# Tuning a minibinder against a Helcococcus sigma factor

The starting design is a 73-residue minibinder that rests its second and third helices against a sigma-70 family RNA polymerase sigma factor from Helcococcus.

Target sequence: MVNVKEVKNYFRNYNKNLDYIEMYRNDLKESDVKYLENNKESEILKNAQTEIIIRDLLYYRLNDKEKNLIDMRYKYEMDVEEISNELYCSHSTYYRKMRQIYRKLSQELAKIKEIIK

Starting design: MTEKEKKLKKILEEFKNANTEDEKYKVLMDAINLFLEYLSSGEIDNMSEESKEIFKYLLFEYVPVLVERRAKR

Computed backbone of the complex, before any changes:
Amino acid sequence: MVNVKEVKNYFRNYNKNLDYIEMYRNDLKESDVKYLENNKESEILKNAQTEIIIRDLLYYRLNDKEKNLIDMRYKYEMDVEEISNELYCSHSTYYRKMRQIYRKLSQELAKIKEIIK
Amino acid sequence: MTEKEKKLKKILEEFKNANTEDEKYKVLMDAINLFLEYLSSGEIDNMSEESKEIFKYLLFEYVPVLVERRAKR
């Protein structure tokens, strides 16, 4: 079922997951690179990568205006007052637009999760 | 076999033959773009089990599969 909180978490955790993968990549460059065998560290990396991929899939479903809203909220970490001022809209209009985005993306996320099960 | 299924199998073959991180990264980006095509066309609802398994492997199980490196945070 559709879960807006889960959609928000993919966007909230994106930079943290990218940082984790980048740190791991740097360690691999200093040793012989091999595919990881099944272990706990491999599972953590798979989870971080999965979250990154899912976030990118969701983000690329958005049109340019929707991407801009998401970037203002999550990339630039603007609050509702800052975003509303930038877009010359009311707080109510901002929340309505974000709800529409989250509802769309929750439907897309449900389809993606059916594939990865 | 559909056109997208042919593309997906080609992408899997390219991955198996990829030897460098850059080559694997390109294959990952091709897989992401194809998956986006499935989403936008609605064909994801009718995806074969074989295609699902290929996407699971390429996008979600292989490590270290990497998204585009960020220059800055």

Binder F35, L36 and L39, on helix 2, cover target L57, Y60, R61 and I112. Loop residue I44 meets target K111 and I115, while helix 3 runs from target I115 past I53 toward L18.

Each round mutates the template, the best design so far. All structures and binding effects are computed estimates that only experiments could confirm.

## Round 1

Problem: Where does K52F+V63F land relative to the template?

Solution: Below it, by prediction. On helix 3, K52 contacts target I115, and V63 contacts target L45 and K46. Rigid rings may fit poorly here, but the variant has no reliable pose to check.

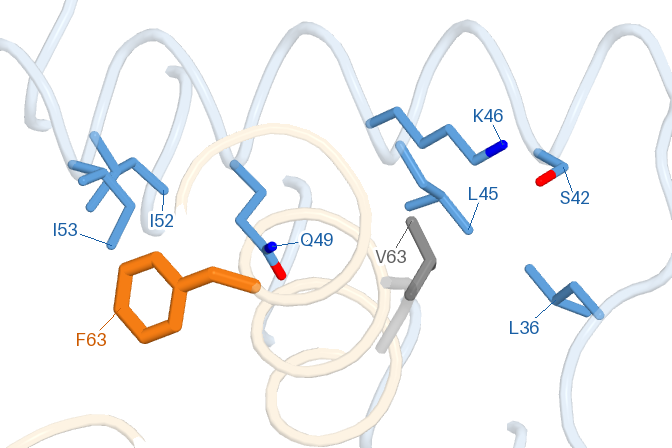
V63F overlaid on the template's pose near target L45 and K46, with the old side chain gray, the new orange and target residues blue. Dashes in these pictures mark polar contacts in a single prediction; the text follows the consensus of the predictions, so the two can differ.

## Round 2

Problem: Does K56W+L66E help or hurt?

Solution: It is predicted to hurt. On helix 3, K56 lies against target I115 and I116 and hydrogen-bonds to the target's K117 backbone, while L66 grazes target I21, R25 and Q49. The variant's placement is uncertain, though tryptophan may lack lysine's flexible reach.

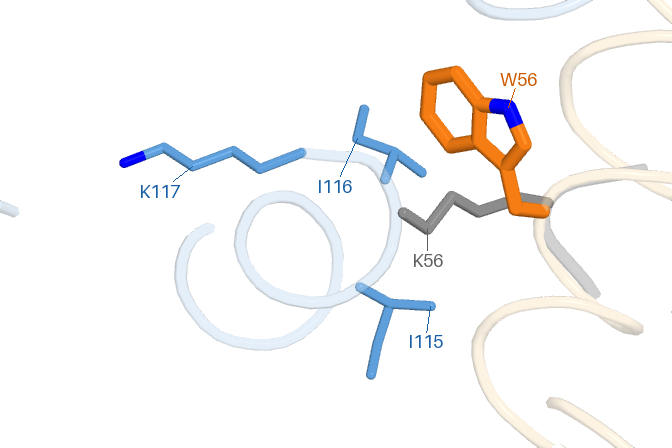
K56W overlaid on the template's pose near target I115, I116 and K117.

## Round 3

Problem: How does binding shift, if at all, with L39K+V67W?

Solution: Predicted binding shifts downward. L39 sits against target R61 and I112, and V67, on helix 3, brushes target R25. No dependable pose emerges, but lysine beside an arginine could be repelled.

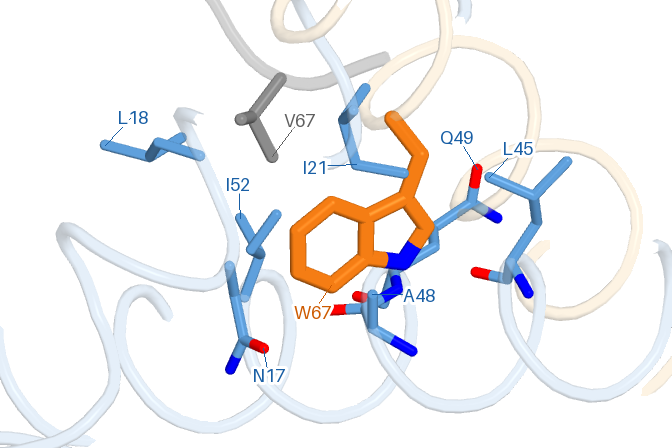
V67W overlaid on the template's pose near target L18 and I21.

## Round 4

Problem: Where does K24F+I44W land against the template?

Solution: It is computed to land below. K24, on helix 2, has no lasting target contact, whereas I44 touches target K111 and I115. Tryptophan may crowd that spot, although the variant's geometry is unresolved.

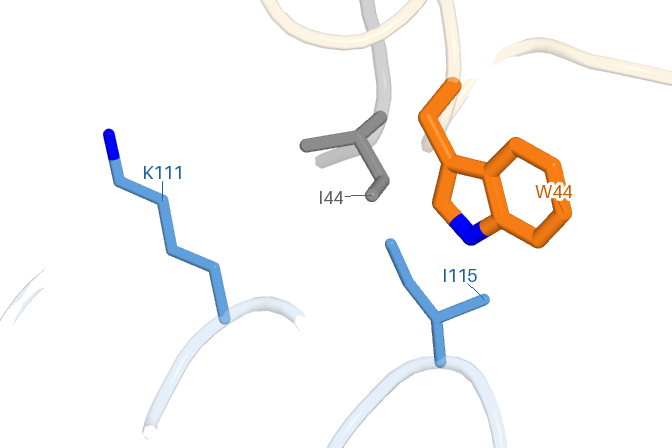
I44W with target K111 and I115.

## Round 5

Problem: Does L39H+V65T help or hurt?

Solution: It hurts predicted binding, with no trustworthy pose. Histidine may be too polar to replace leucine against target I112. V65, on helix 3, hydrogen-bonds to target Q49 through its backbone, which says little about threonine's effect.

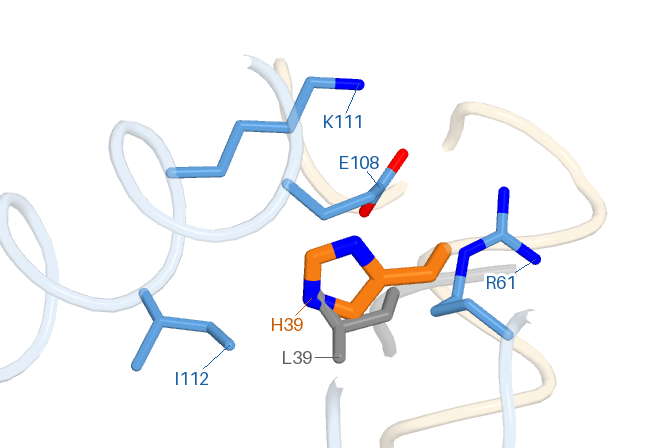
L39H with target R61, E108 and I112.

## Round 6

Problem: How, if at all, does L39M+R70K shift binding?

Solution: Predicted binding shifts sharply upward. M39 keeps leucine's contacts with target R61 and I112 and adds target E108, perhaps because methionine is longer and flexible while still nonpolar. On helix 3, position 70 trades packing against target L18 for a light touch on target R25. Neither mutation is tested alone, and both enter the template.

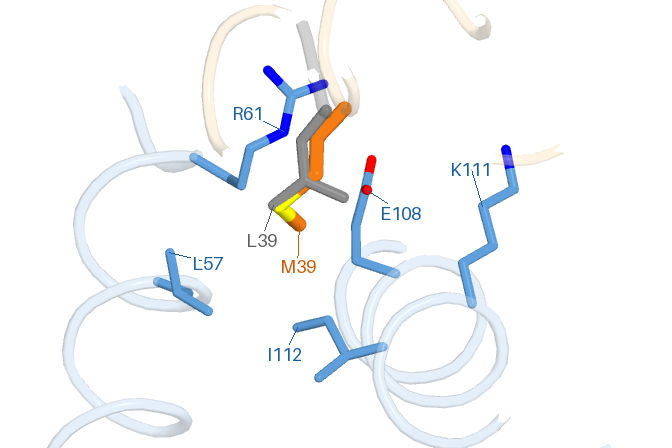
L39M with target R61, E108 and I112.

## Round 7

Problem: Where does F60L+E61D land relative to the template?

Solution: Far below it, by prediction. On helix 3, F60 covers target T50, I53 and I116, but the smaller leucine only skims target Q49 and I53. D61 loses glutamate's faint contact with target K46. The binder shifts, and new contacts, including Y62 with target D56, apparently cannot offset the lost packing.

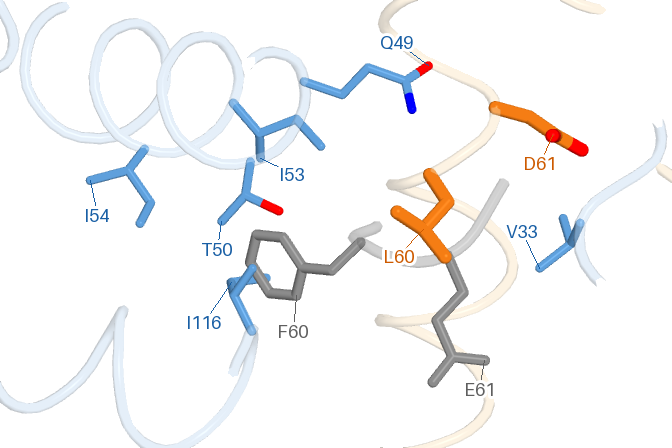
F60L+E61D with target Q49, T50, I53 and I116.

## Round 8

Problem: Does K52Y+V67M help or hurt?

Solution: It is predicted to hurt badly. A ring again replaces the lysine lying against target I115, and methionine lengthens a side chain that grazes target I21 and R25. Without a credible pose, the cause stays open.

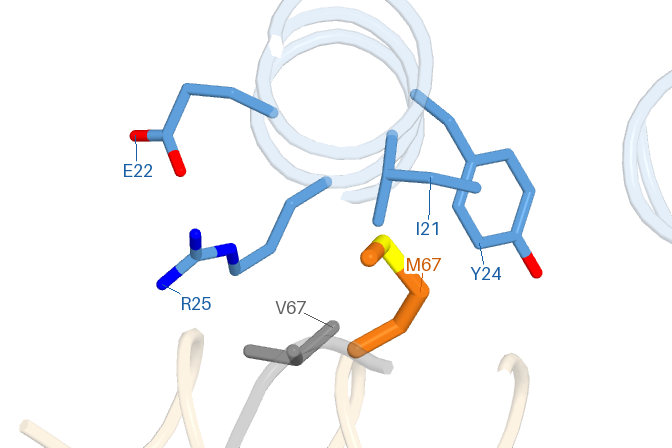
V67M overlaid on the template's pose near target I21, E22 and R25.

## Round 9

Problem: How does binding shift, if at all, with L36N+I44M?

Solution: Modelled binding drops steeply. Small, polar N36 keeps target Y60 but loses target L57, suggesting poorer nonpolar coverage. M44 retains target K111 and I115, yet binder D45 loses its salt bridge to target K111, and binder K56 leaves target I115.

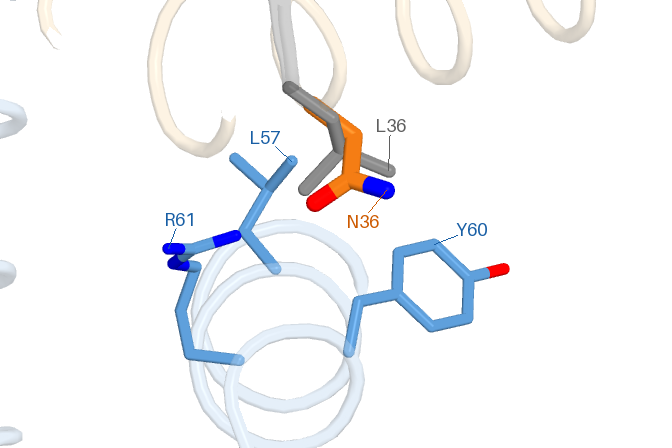
L36N with target L57, Y60 and R61.

## Round 10

Problem: Where does K56E+L59T land against the template?

Solution: It is computed to land far below, with no clear placement. Glutamate cannot donate lysine's hydrogen bond to the target's K117 backbone. On helix 3, L59 only just reaches target Q49 and I53, and threonine is shorter still.

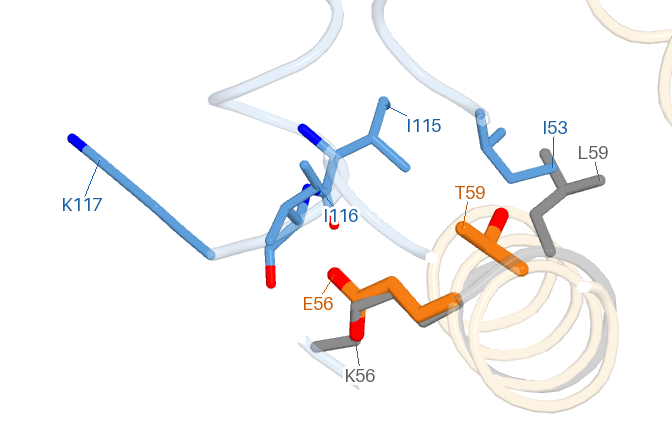
K56E+L59T overlaid on the template's pose near target I53, I116 and K117.

## Round 11

Problem: Does K70H+R73A help or hurt?

Solution: Neither, by prediction, so the template stays. Position 70 swaps a glancing contact with target R25 for one with target E22. At the binder's tail, alanine gives up R73's packing against target L18, which therefore seems dispensable.

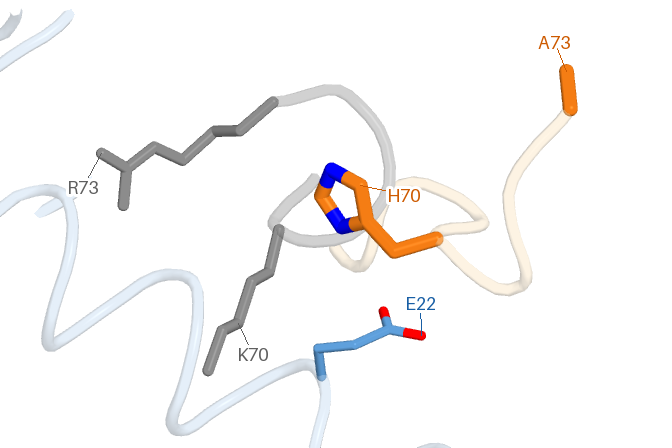
K70H+R73A near target E22, with the template overlaid on the variant's pose.

## Round 12

Problem: How, if at all, does I32N+I44L shift binding?

Solution: Predicted binding falls a long way, and the pose is uncertain. I32, on helix 2, lightly touches target I53 and L57, a greasy patch that may disfavor asparagine. Leucine at 44 changes the branching beside target K111 and I115, which could also matter.

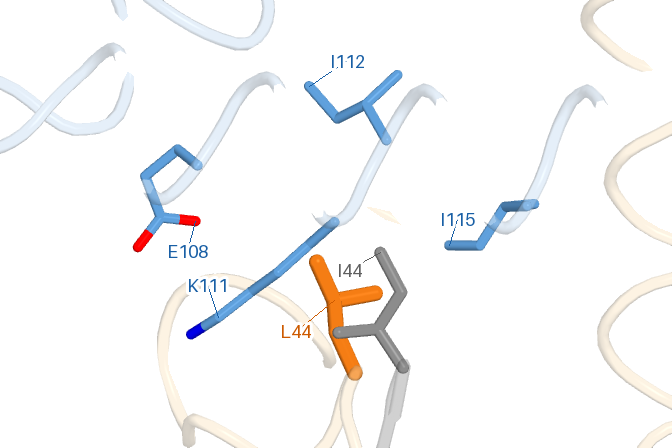
I44L with target K111, I112 and I115.

## Round 13

Problem: Where does S40Q+L59Y land relative to the template?

Solution: Far below it, as modelled. S40, on helix 2, brushes target R61, and L59 skims target Q49 and I53. Burying tyrosine's hydroxyl could be costly, but no reliable pose supports that guess.

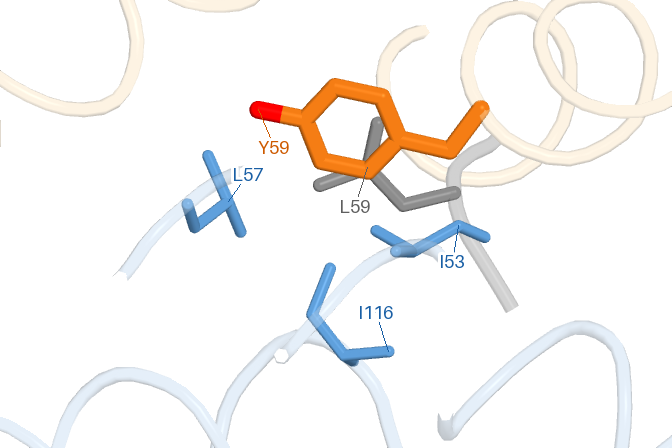
L59Y with target I53, L57 and I116.

## Round 14

Problem: Does L59K+R73L help or hurt?

Solution: It greatly hurts predicted binding, leaving the pose unresolved. Losing R73's contact with target L18 is tolerated in round 11, so a charge near target I53 is a plausible, unproven cause.

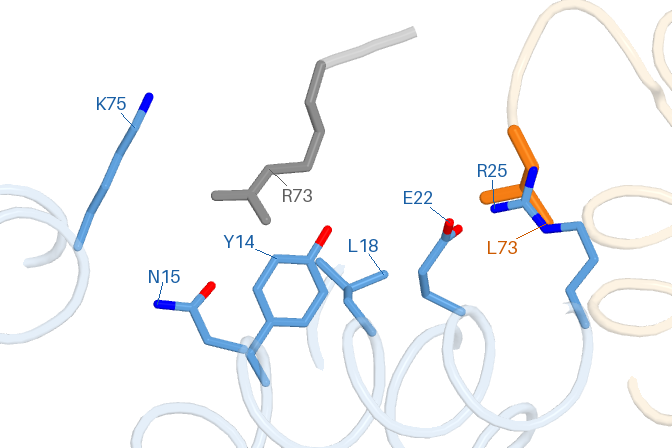
R73L overlaid on the template's pose near target Y14, L18 and E22.

## Round 15

Problem: How does binding shift, if at all, with S40D+L59F?

Solution: Predicted binding rises sharply, and both mutations join the template. Two marginal contacts become substantial: D40 forms a salt bridge with target R61, and F59 nestles against target I53, L57 and I116. Opposite charges and a nonpolar ring may both contribute. The binder resettles, bringing M29 and I32 onto target Y60 while giving up some contacts, including K56's hydrogen bond.

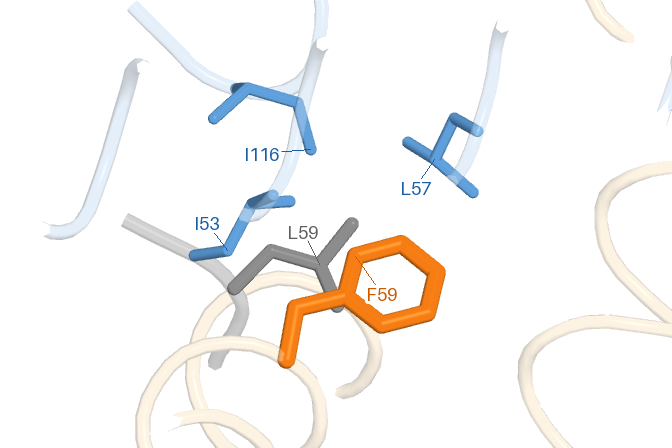
L59F with target I53, L57 and I116.

## Round 16

Problem: Where does V67K+K70M land against the template?

Solution: Below it, by prediction. V67 now rests on target I21 and E22. Lysine leaves that isoleucine and approaches target R25, where like charges probably repel. Position 70 contacts target L18 with either side chain.

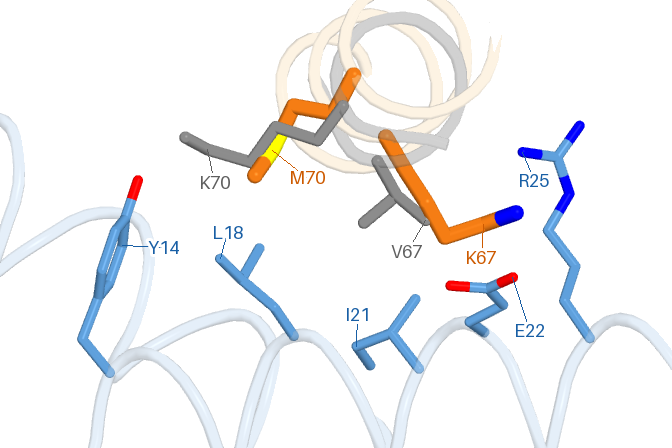
V67K+K70M with target L18, I21, E22 and R25.

## Round 17

Problem: Does F60W+P64D help or hurt?

Solution: Neither, as computed, so the template stays. On helix 3, D64 turns proline's slight contact with target R25 into a salt bridge and a backbone hydrogen bond, and binder K70 pairs with target D19 and E22. W60 keeps target K46 and Q49 but loses target I53, and some packing elsewhere disappears. Gains and losses may cancel.

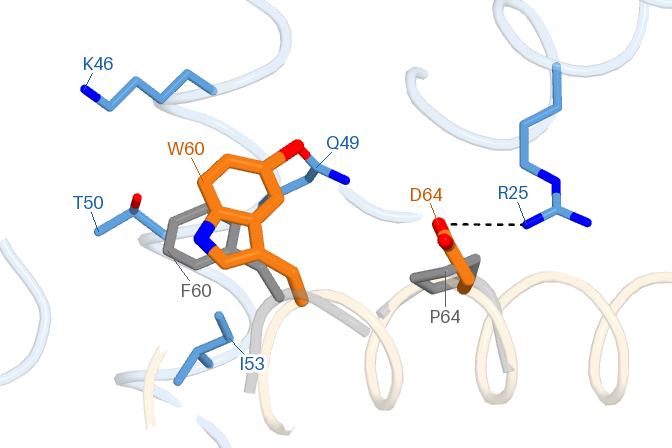
F60W+P64D with target R25, K46, Q49 and I53.

## Round 18

Problem: How, if at all, does L36R+L66Y shift binding?

Solution: Modelled binding shifts far downward. R36 keeps target Y60 but loses target R61, possibly through charge repulsion. Y66 abandons leucine's packing against target L18 and merely grazes target D56.

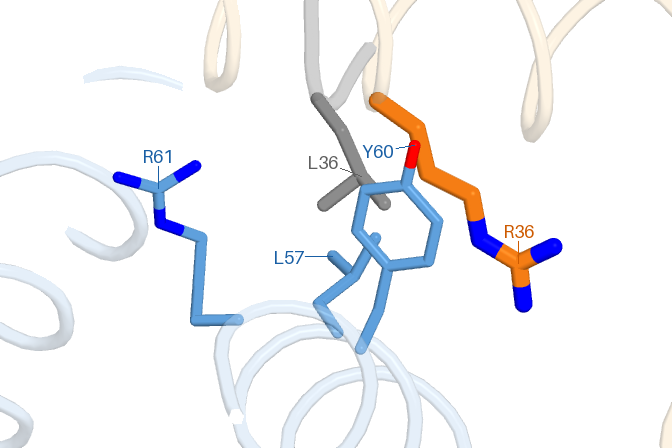
L36R with target L57, Y60 and R61.

## Round 19

Problem: Where does L36V+F59W land relative to the template?

Solution: It is predicted to land below. V36 still meets target Y60 and R61, and W59 adds target I115 to phenylalanine's contacts. Binder K56 loses target I115 but regains its hydrogen bond. These contacts do not clearly explain the decline.

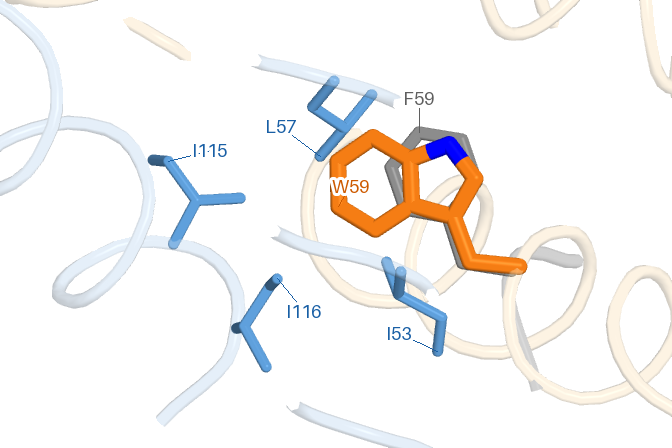
F59W with target I53, L57, I115 and I116.

## What this target wants

The best design comes from round 15 and carries L39M+S40D+L59F+R70K. Its modelled interface is confident, and its predicted binding is far better than the starting design's.

Final design: MTEKEKKLKKILEEFKNANTEDEKYKVLMDAINLFLEYMDSGEIDNMSEESKEIFKYLFFEYVPVLVERKAKR

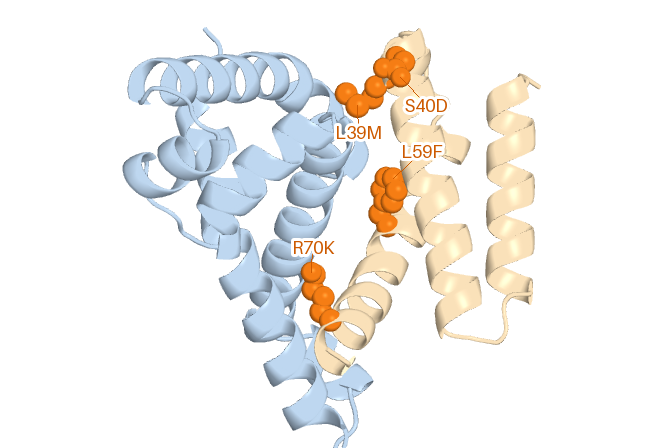
The final complex, with the target pale blue, the binder pale orange and side chains changed from the start as orange spheres.

The predictions favor nonpolar coverage of target I53, L57, I112, I115 and I116, supplied chiefly by binder I32, F35, M39, I44, F59 and F60. Around target Y60 and R61, they favor leucine at binder position 36, flexible methionine at 39 and acidic aspartate at 40. Binder K52 and K56 lay long side chains against target I115, and Y62 hydrogen-bonds to target D56. Aliphatic V63, L66 and V67 on the binder cover target L18 and I21, while the binder's tail appears more forgiving.

Because mutations come in pairs, single-position preferences remain inferences. The predictions discourage positive charge at binder positions 36, 39 and 67, asparagine at 32 or 36, and replacing I44, K52 or K56. At position 59, they favor phenylalanine over polar, charged or bulkier side chains.